Mutating a minibinder against endoribonuclease YbeY

The target is endoribonuclease YbeY from Alphaproteobacteria.

Target sequence: MIHVELTCEEPWDDSADWEKLTLAAARAAVSRTPHGELLTTPAHVEVSVRLTSDDEVHALNLKYRGKDKSTNVLSFPMVQPDLIDTVTQNSDDGEVLLGDIVLAHGVCVAEAAERGITVEQHLSHLMVHGTLHLLGYNHGTDEEGDAMEEIERAALSDLGIADPYLIREE

Starting binder: QLKFDPNDEDIREYSWLLEALAYRAAPGQEELIKEIIHQPARVERQKEKAEESGSEEDWEEFLRLLKEWIRLQKKLRREAKEAAAQ

Every structure and binding effect described here is predicted by computation, not measured.

Consider K47R/L66M. Relative to the starting design, our first template, predicted affinity is lowered, so the mutations are dropped. On binder helix 3, Arg47 keeps the lysine's salt bridge to target Asp82 but loses its contact with Leu83. On helix 4, Met66 adds target Asn90 to the leucine's partners, Thr86 and Val87. Binder Arg24 also loses its hydrogen bond to target Ser48, so the cost may not be purely local.

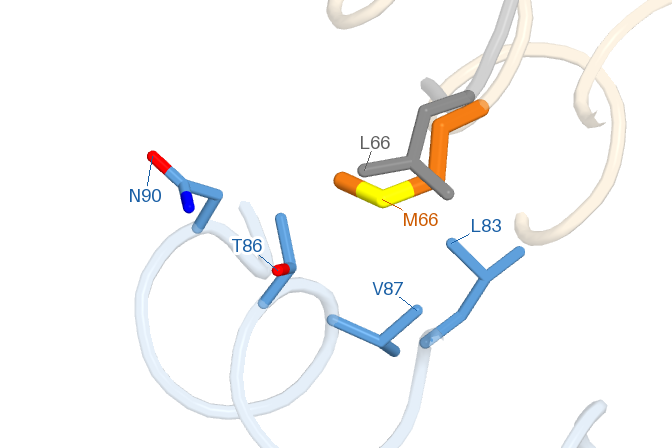
L66M beside target Leu83, Thr86, Val87 and Asn90, with the old side chain gray, the new one orange and target residues blue. The close-ups each come from a single predicted structure, whose polar contacts are dashed; the text goes by what most predictions agree on, which may be fewer bonds.

If I had to sum up the prediction for A20Y/E44Y, it would be "far worse". Ala20, on binder helix 2, rests against target Phe76 and Met78. Tyrosine keeps both and hydrogen-bonds to target Asp100, while Tyr44 on helix 3 bonds to target Asp82. These gains do not explain the result, though a large ring may crowd a site that suits alanine. The template stays.

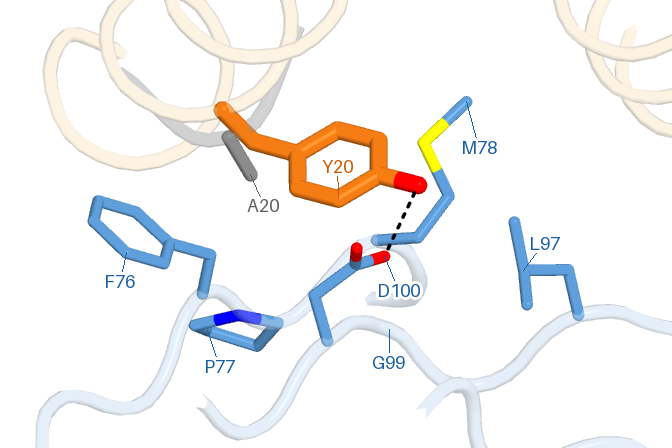
A20Y beside target Phe76, Met78 and Asp100.

With E19Q/R77L introduced, predicted affinity rises, and this candidate becomes the template. On helix 2, Gln19 trades a salt bridge with target Arg65 for hydrogen bonds to that residue and the Tyr64 backbone. On helix 4, Leu77 gives up salt bridges to target Glu46 and Glu95 but stays against Leu97. Neutral side chains may cost less to take out of water here, though neither mutation can be credited alone.

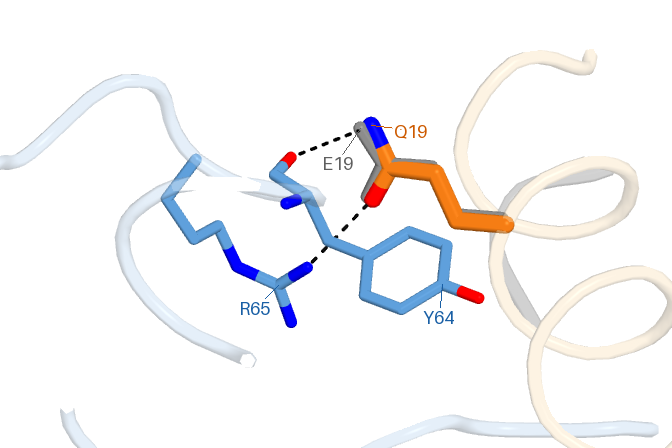
E19Q beside target Tyr64 and Arg65.

Consider Y23E/K47E. Predicted affinity is sharply lowered, and the template stands. Binder Tyr23 normally lies against target Leu60, Tyr64, Phe76 and Asp100, while Lys47 pairs with target Asp82. The candidate cannot be placed reliably, so its contacts are unknown. Plausibly it suffers from losing an aromatic ring and bringing negative charges toward both aspartates.

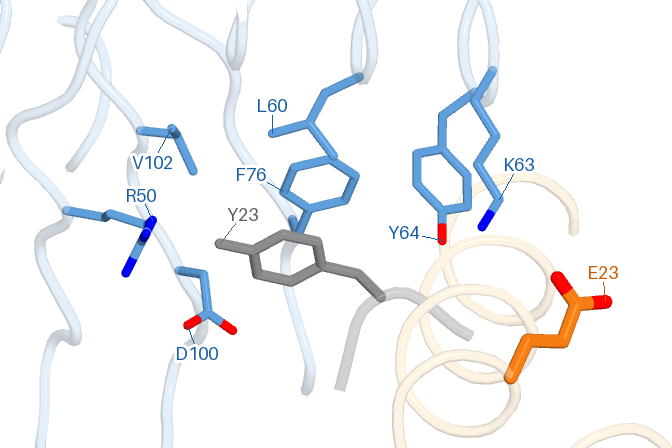
Y23E overlaid on the template's pose, near target Leu60, Tyr64, Phe76 and Asp100.

In a word, the prediction for I37V/E44M is neutral. On helix 3, neither isoleucine nor valine at position 37 has a lasting target contact. Met44 removes a negative charge near target Asp82 and lies along Gln80, Asp82 and Leu83, but binder Lys47 loses its salt bridge. These effects may cancel, and neither mutation is kept.

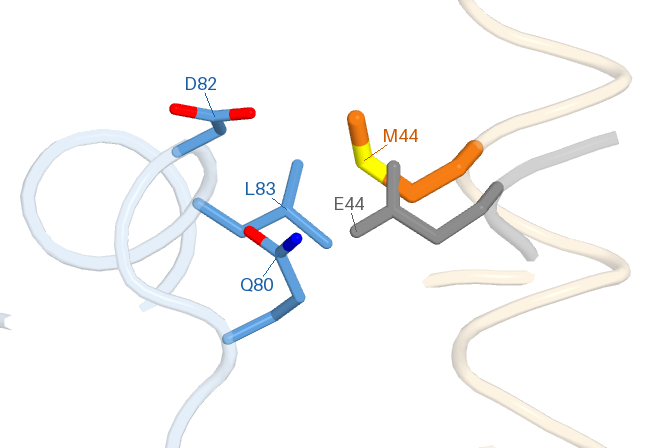
E44M beside target Gln80, Asp82 and Leu83.

With L17Q/K74M introduced, modelled affinity falls, leaving the template unchanged. On helix 2, Gln17 replaces nonpolar contact with target Met78 by a hydrogen bond to its backbone. On helix 4, Lys74 bonds to target Ser91 and the Glu95 backbone and forms a salt bridge with Asp93, whereas methionine only grazes Glu95. That acidic loop probably favors a charged hydrogen-bond donor.

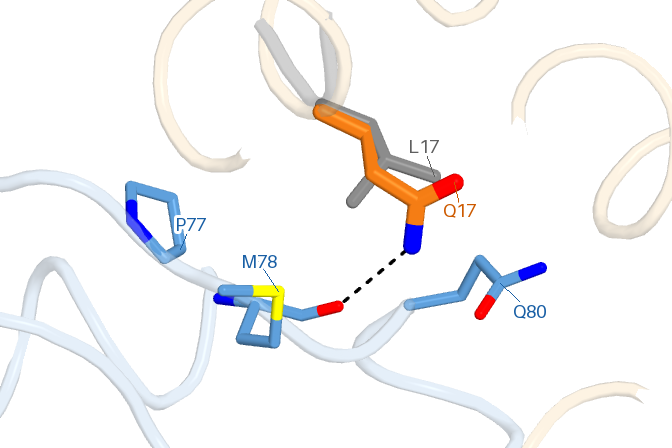
L17Q beside target Pro77, Met78 and Gln80.

Consider W16S/L63Q. Expected affinity is lowered, so the candidate is set aside. The broad ring of Trp16, on helix 2, covers target Pro77, Val79 and Gln80, while serine scarcely reaches Pro77. On helix 4, Gln63 turns a marginal contact with target Asn90 into a hydrogen bond, apparently too little to offset the lost surface.

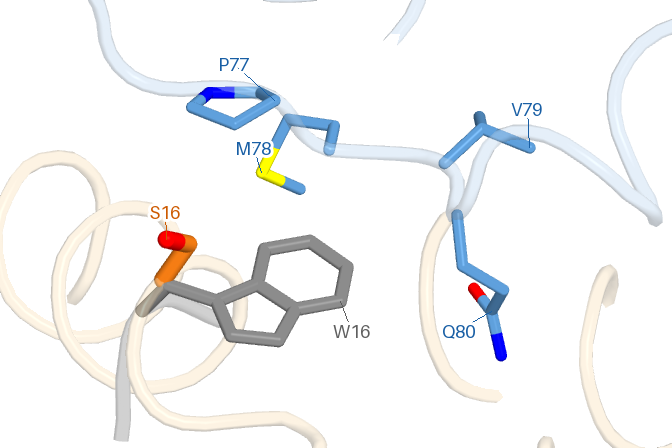
W16S beside target Pro77, Val79 and Gln80.

My summary of the prediction for E44Q/L66Y is "much worse", and the template is retained. Binder Gln44 replaces a like-charge pairing with hydrogen bonds to target Gln80 and Asp82. Binder Tyr66 reaches beyond target Thr86 to Leu83, Asn90 and the Val87 backbone. The new contacts look favorable and leave the drop unexplained, although the ring may be hard to accommodate.

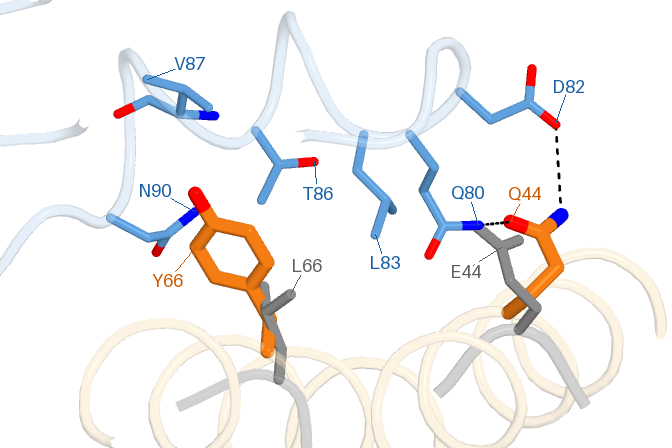
L66Y and E44Q among target Gln80, Asp82, Leu83, Thr86, Val87 and Asn90.

With F62M/L66D introduced, computed affinity falls steeply, and both mutations are discarded. Phe62, on helix 4, leans on target Leu83 and Thr86, but methionine finds no steady partner. Binder Asp66 exchanges contact with target Thr86 for a hydrogen bond to Asn90. The likely cost is uncovering a largely nonpolar patch and placing a charge beside it.

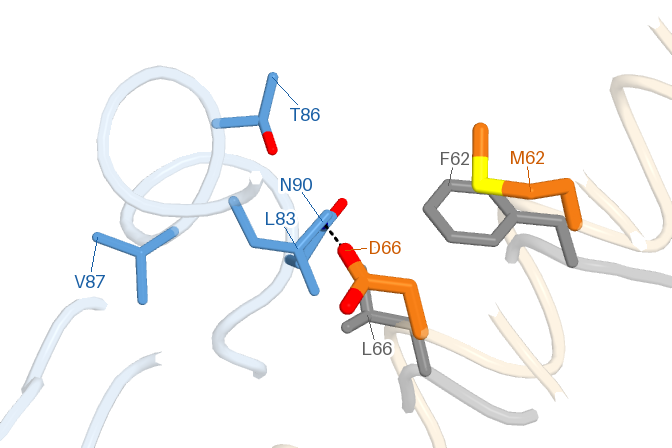
L66D and F62M near target Leu83, Thr86, Val87 and Asn90.

Consider A22E/P40L. Predicted affinity is raised, making this the new template. Glu22, on helix 2, touches target Tyr64 and keeps the same backbone hydrogen bond as alanine. Leu40, on helix 3, brushes target Gln80 as proline does, and now Leu83 too. These direct contacts explain little. Binder Trp16 gains target Met78 and binder Leu66 regains target Val87, so the benefit may be indirect.

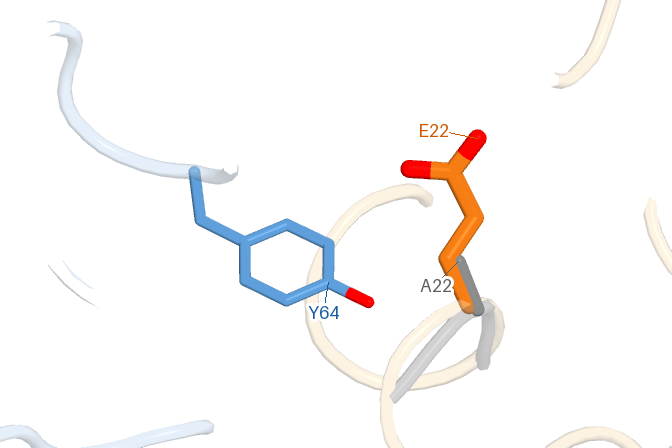
A22E beside target Tyr64.

Summed up briefly, R24P/E44D is predicted to be far worse and is not adopted. Arg24, on helix 2, hydrogen-bonds to target Ser48 and forms a salt bridge with Asp100. Proline does neither and, lacking a backbone amide hydrogen, may distort the helix. The shorter Asp44 also loses contact with target Leu83, so both mutations may contribute.

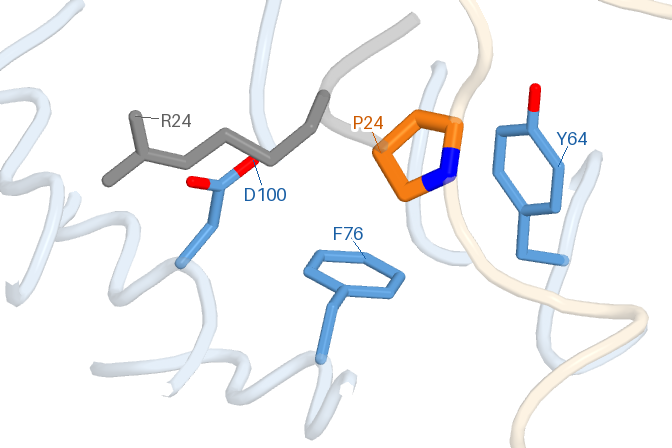
R24P near target Tyr64, Phe76 and Asp100, with the template overlaid on the candidate's pose.

With W16N/A20L introduced, predicted affinity falls, and the template holds. Binder Asn16 only skims target Pro77, where tryptophan spans Pro77 through Gln80. Binder Leu20 keeps alanine's partners and adds target Asp100, but neighboring Tyr23 loses target Phe76. Together with the earlier serine and tyrosine variants, this suggests that position 16 needs bulk while position 20 has little room.

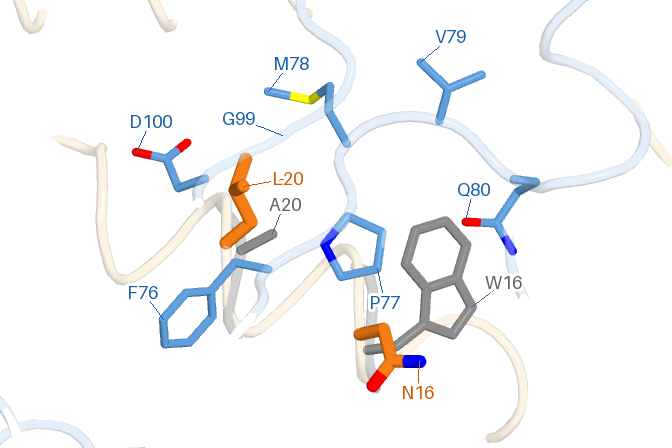
A20L and W16N along target Phe76 through Gln80, with Asp100.

Consider Y23F/E44M. Expected affinity is neither clearly raised nor lowered, so the template remains. Binder Phe23 keeps all of tyrosine's partners, including the backbone hydrogen bond to target Tyr64, and adds Val102. The ring therefore seems to matter more than its hydroxyl. Binder Met44 again removes the charge near target Asp82 without evident gain.

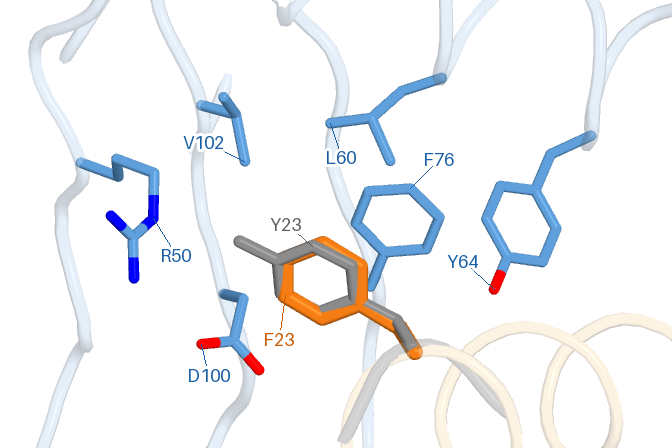
Y23F among target Leu60, Tyr64, Phe76, Asp100 and Val102.

If I had to give the prediction for Q19N/K74P one word, it would be "worse", and neither mutation is carried forward. The shorter Asn19 still touches target Tyr64 but loses glutamine's hydrogen bonds. Binder Pro74 abandons the lysine's network with target Ser91, Asp93 and Glu95, and may also bend helix 4.

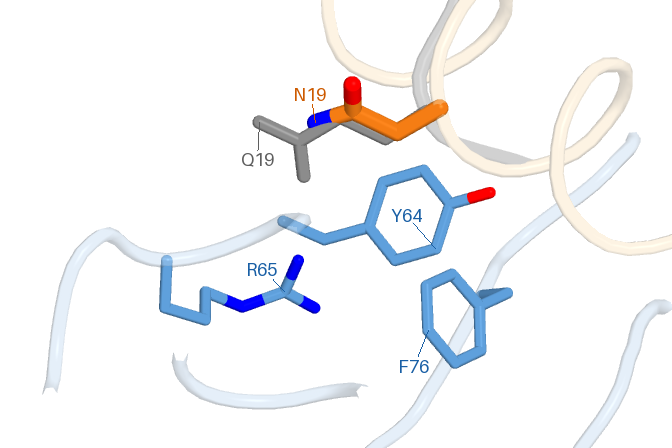
Q19N beside target Tyr64, Arg65 and Phe76.

With Q19L/Q73R introduced, modelled affinity holds about steady, and the template is unchanged. Binder Leu19 loses the hydrogen bonds to target Tyr64 and Arg65 and makes only glancing contacts. On helix 4, Arg73 keeps glutamine's hold on target Met78 and adds a hydrogen bond to the Leu97 backbone, which may compensate.

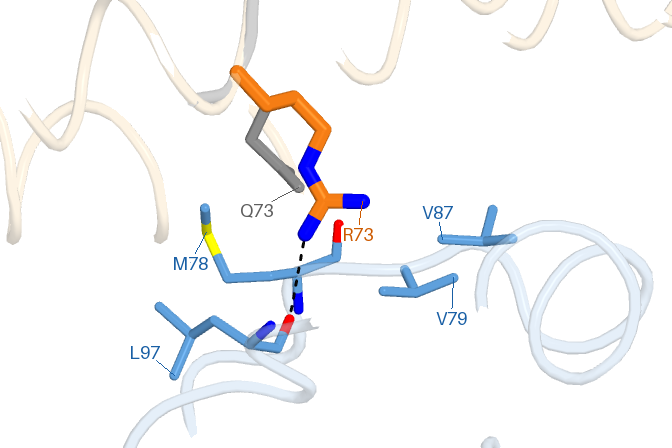
Q73R beside target Met78, Val79, Val87 and Leu97.

The best design carries E19Q/A22E/P40L/R77L and is predicted to bind far better than the start, with a confidently modelled interface.

Final binder: QLKFDPNDEDIREYSWLLQALEYRAAPGQEELIKEIIHQLARVERQKEKAEESGSEEDWEEFLRLLKEWIRLQKKLLREAKEAAAQ

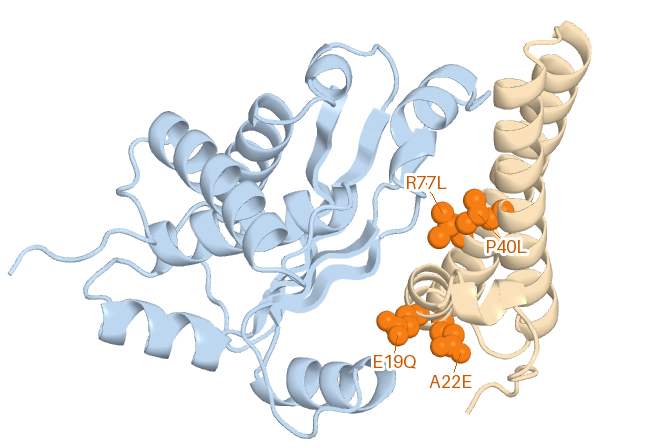
The final complex, with the target pale blue, the binder pale orange and the side chains of E19Q/A22E/P40L/R77L as orange spheres.

Because the mutations come in pairs, the preferences of single positions are inferences. On binder helix 2, the predictions favor a broad ring at 16 over target Pro77 through Gln80, a nonpolar residue at 17 against target Met78, and a small one at 20. They favor tyrosine or phenylalanine at 23, among target Leu60, Tyr64 and Phe76, and arginine at 24, facing target Asp100.

On binder helix 4, they favor Phe62 and Leu66 against target Leu83, Thr86 and Val87, and Lys74 at the target's acidic loop. Binder Gln19 with Leu77, and Glu22 with Leu40, are favored as pairs, while position 44 tolerates methionine. The predictions argue against proline at 24 or 74, acidic replacements at 23 or 66, shrinking 16, and enlarging 20 or 66, even when the new side chain makes more contacts.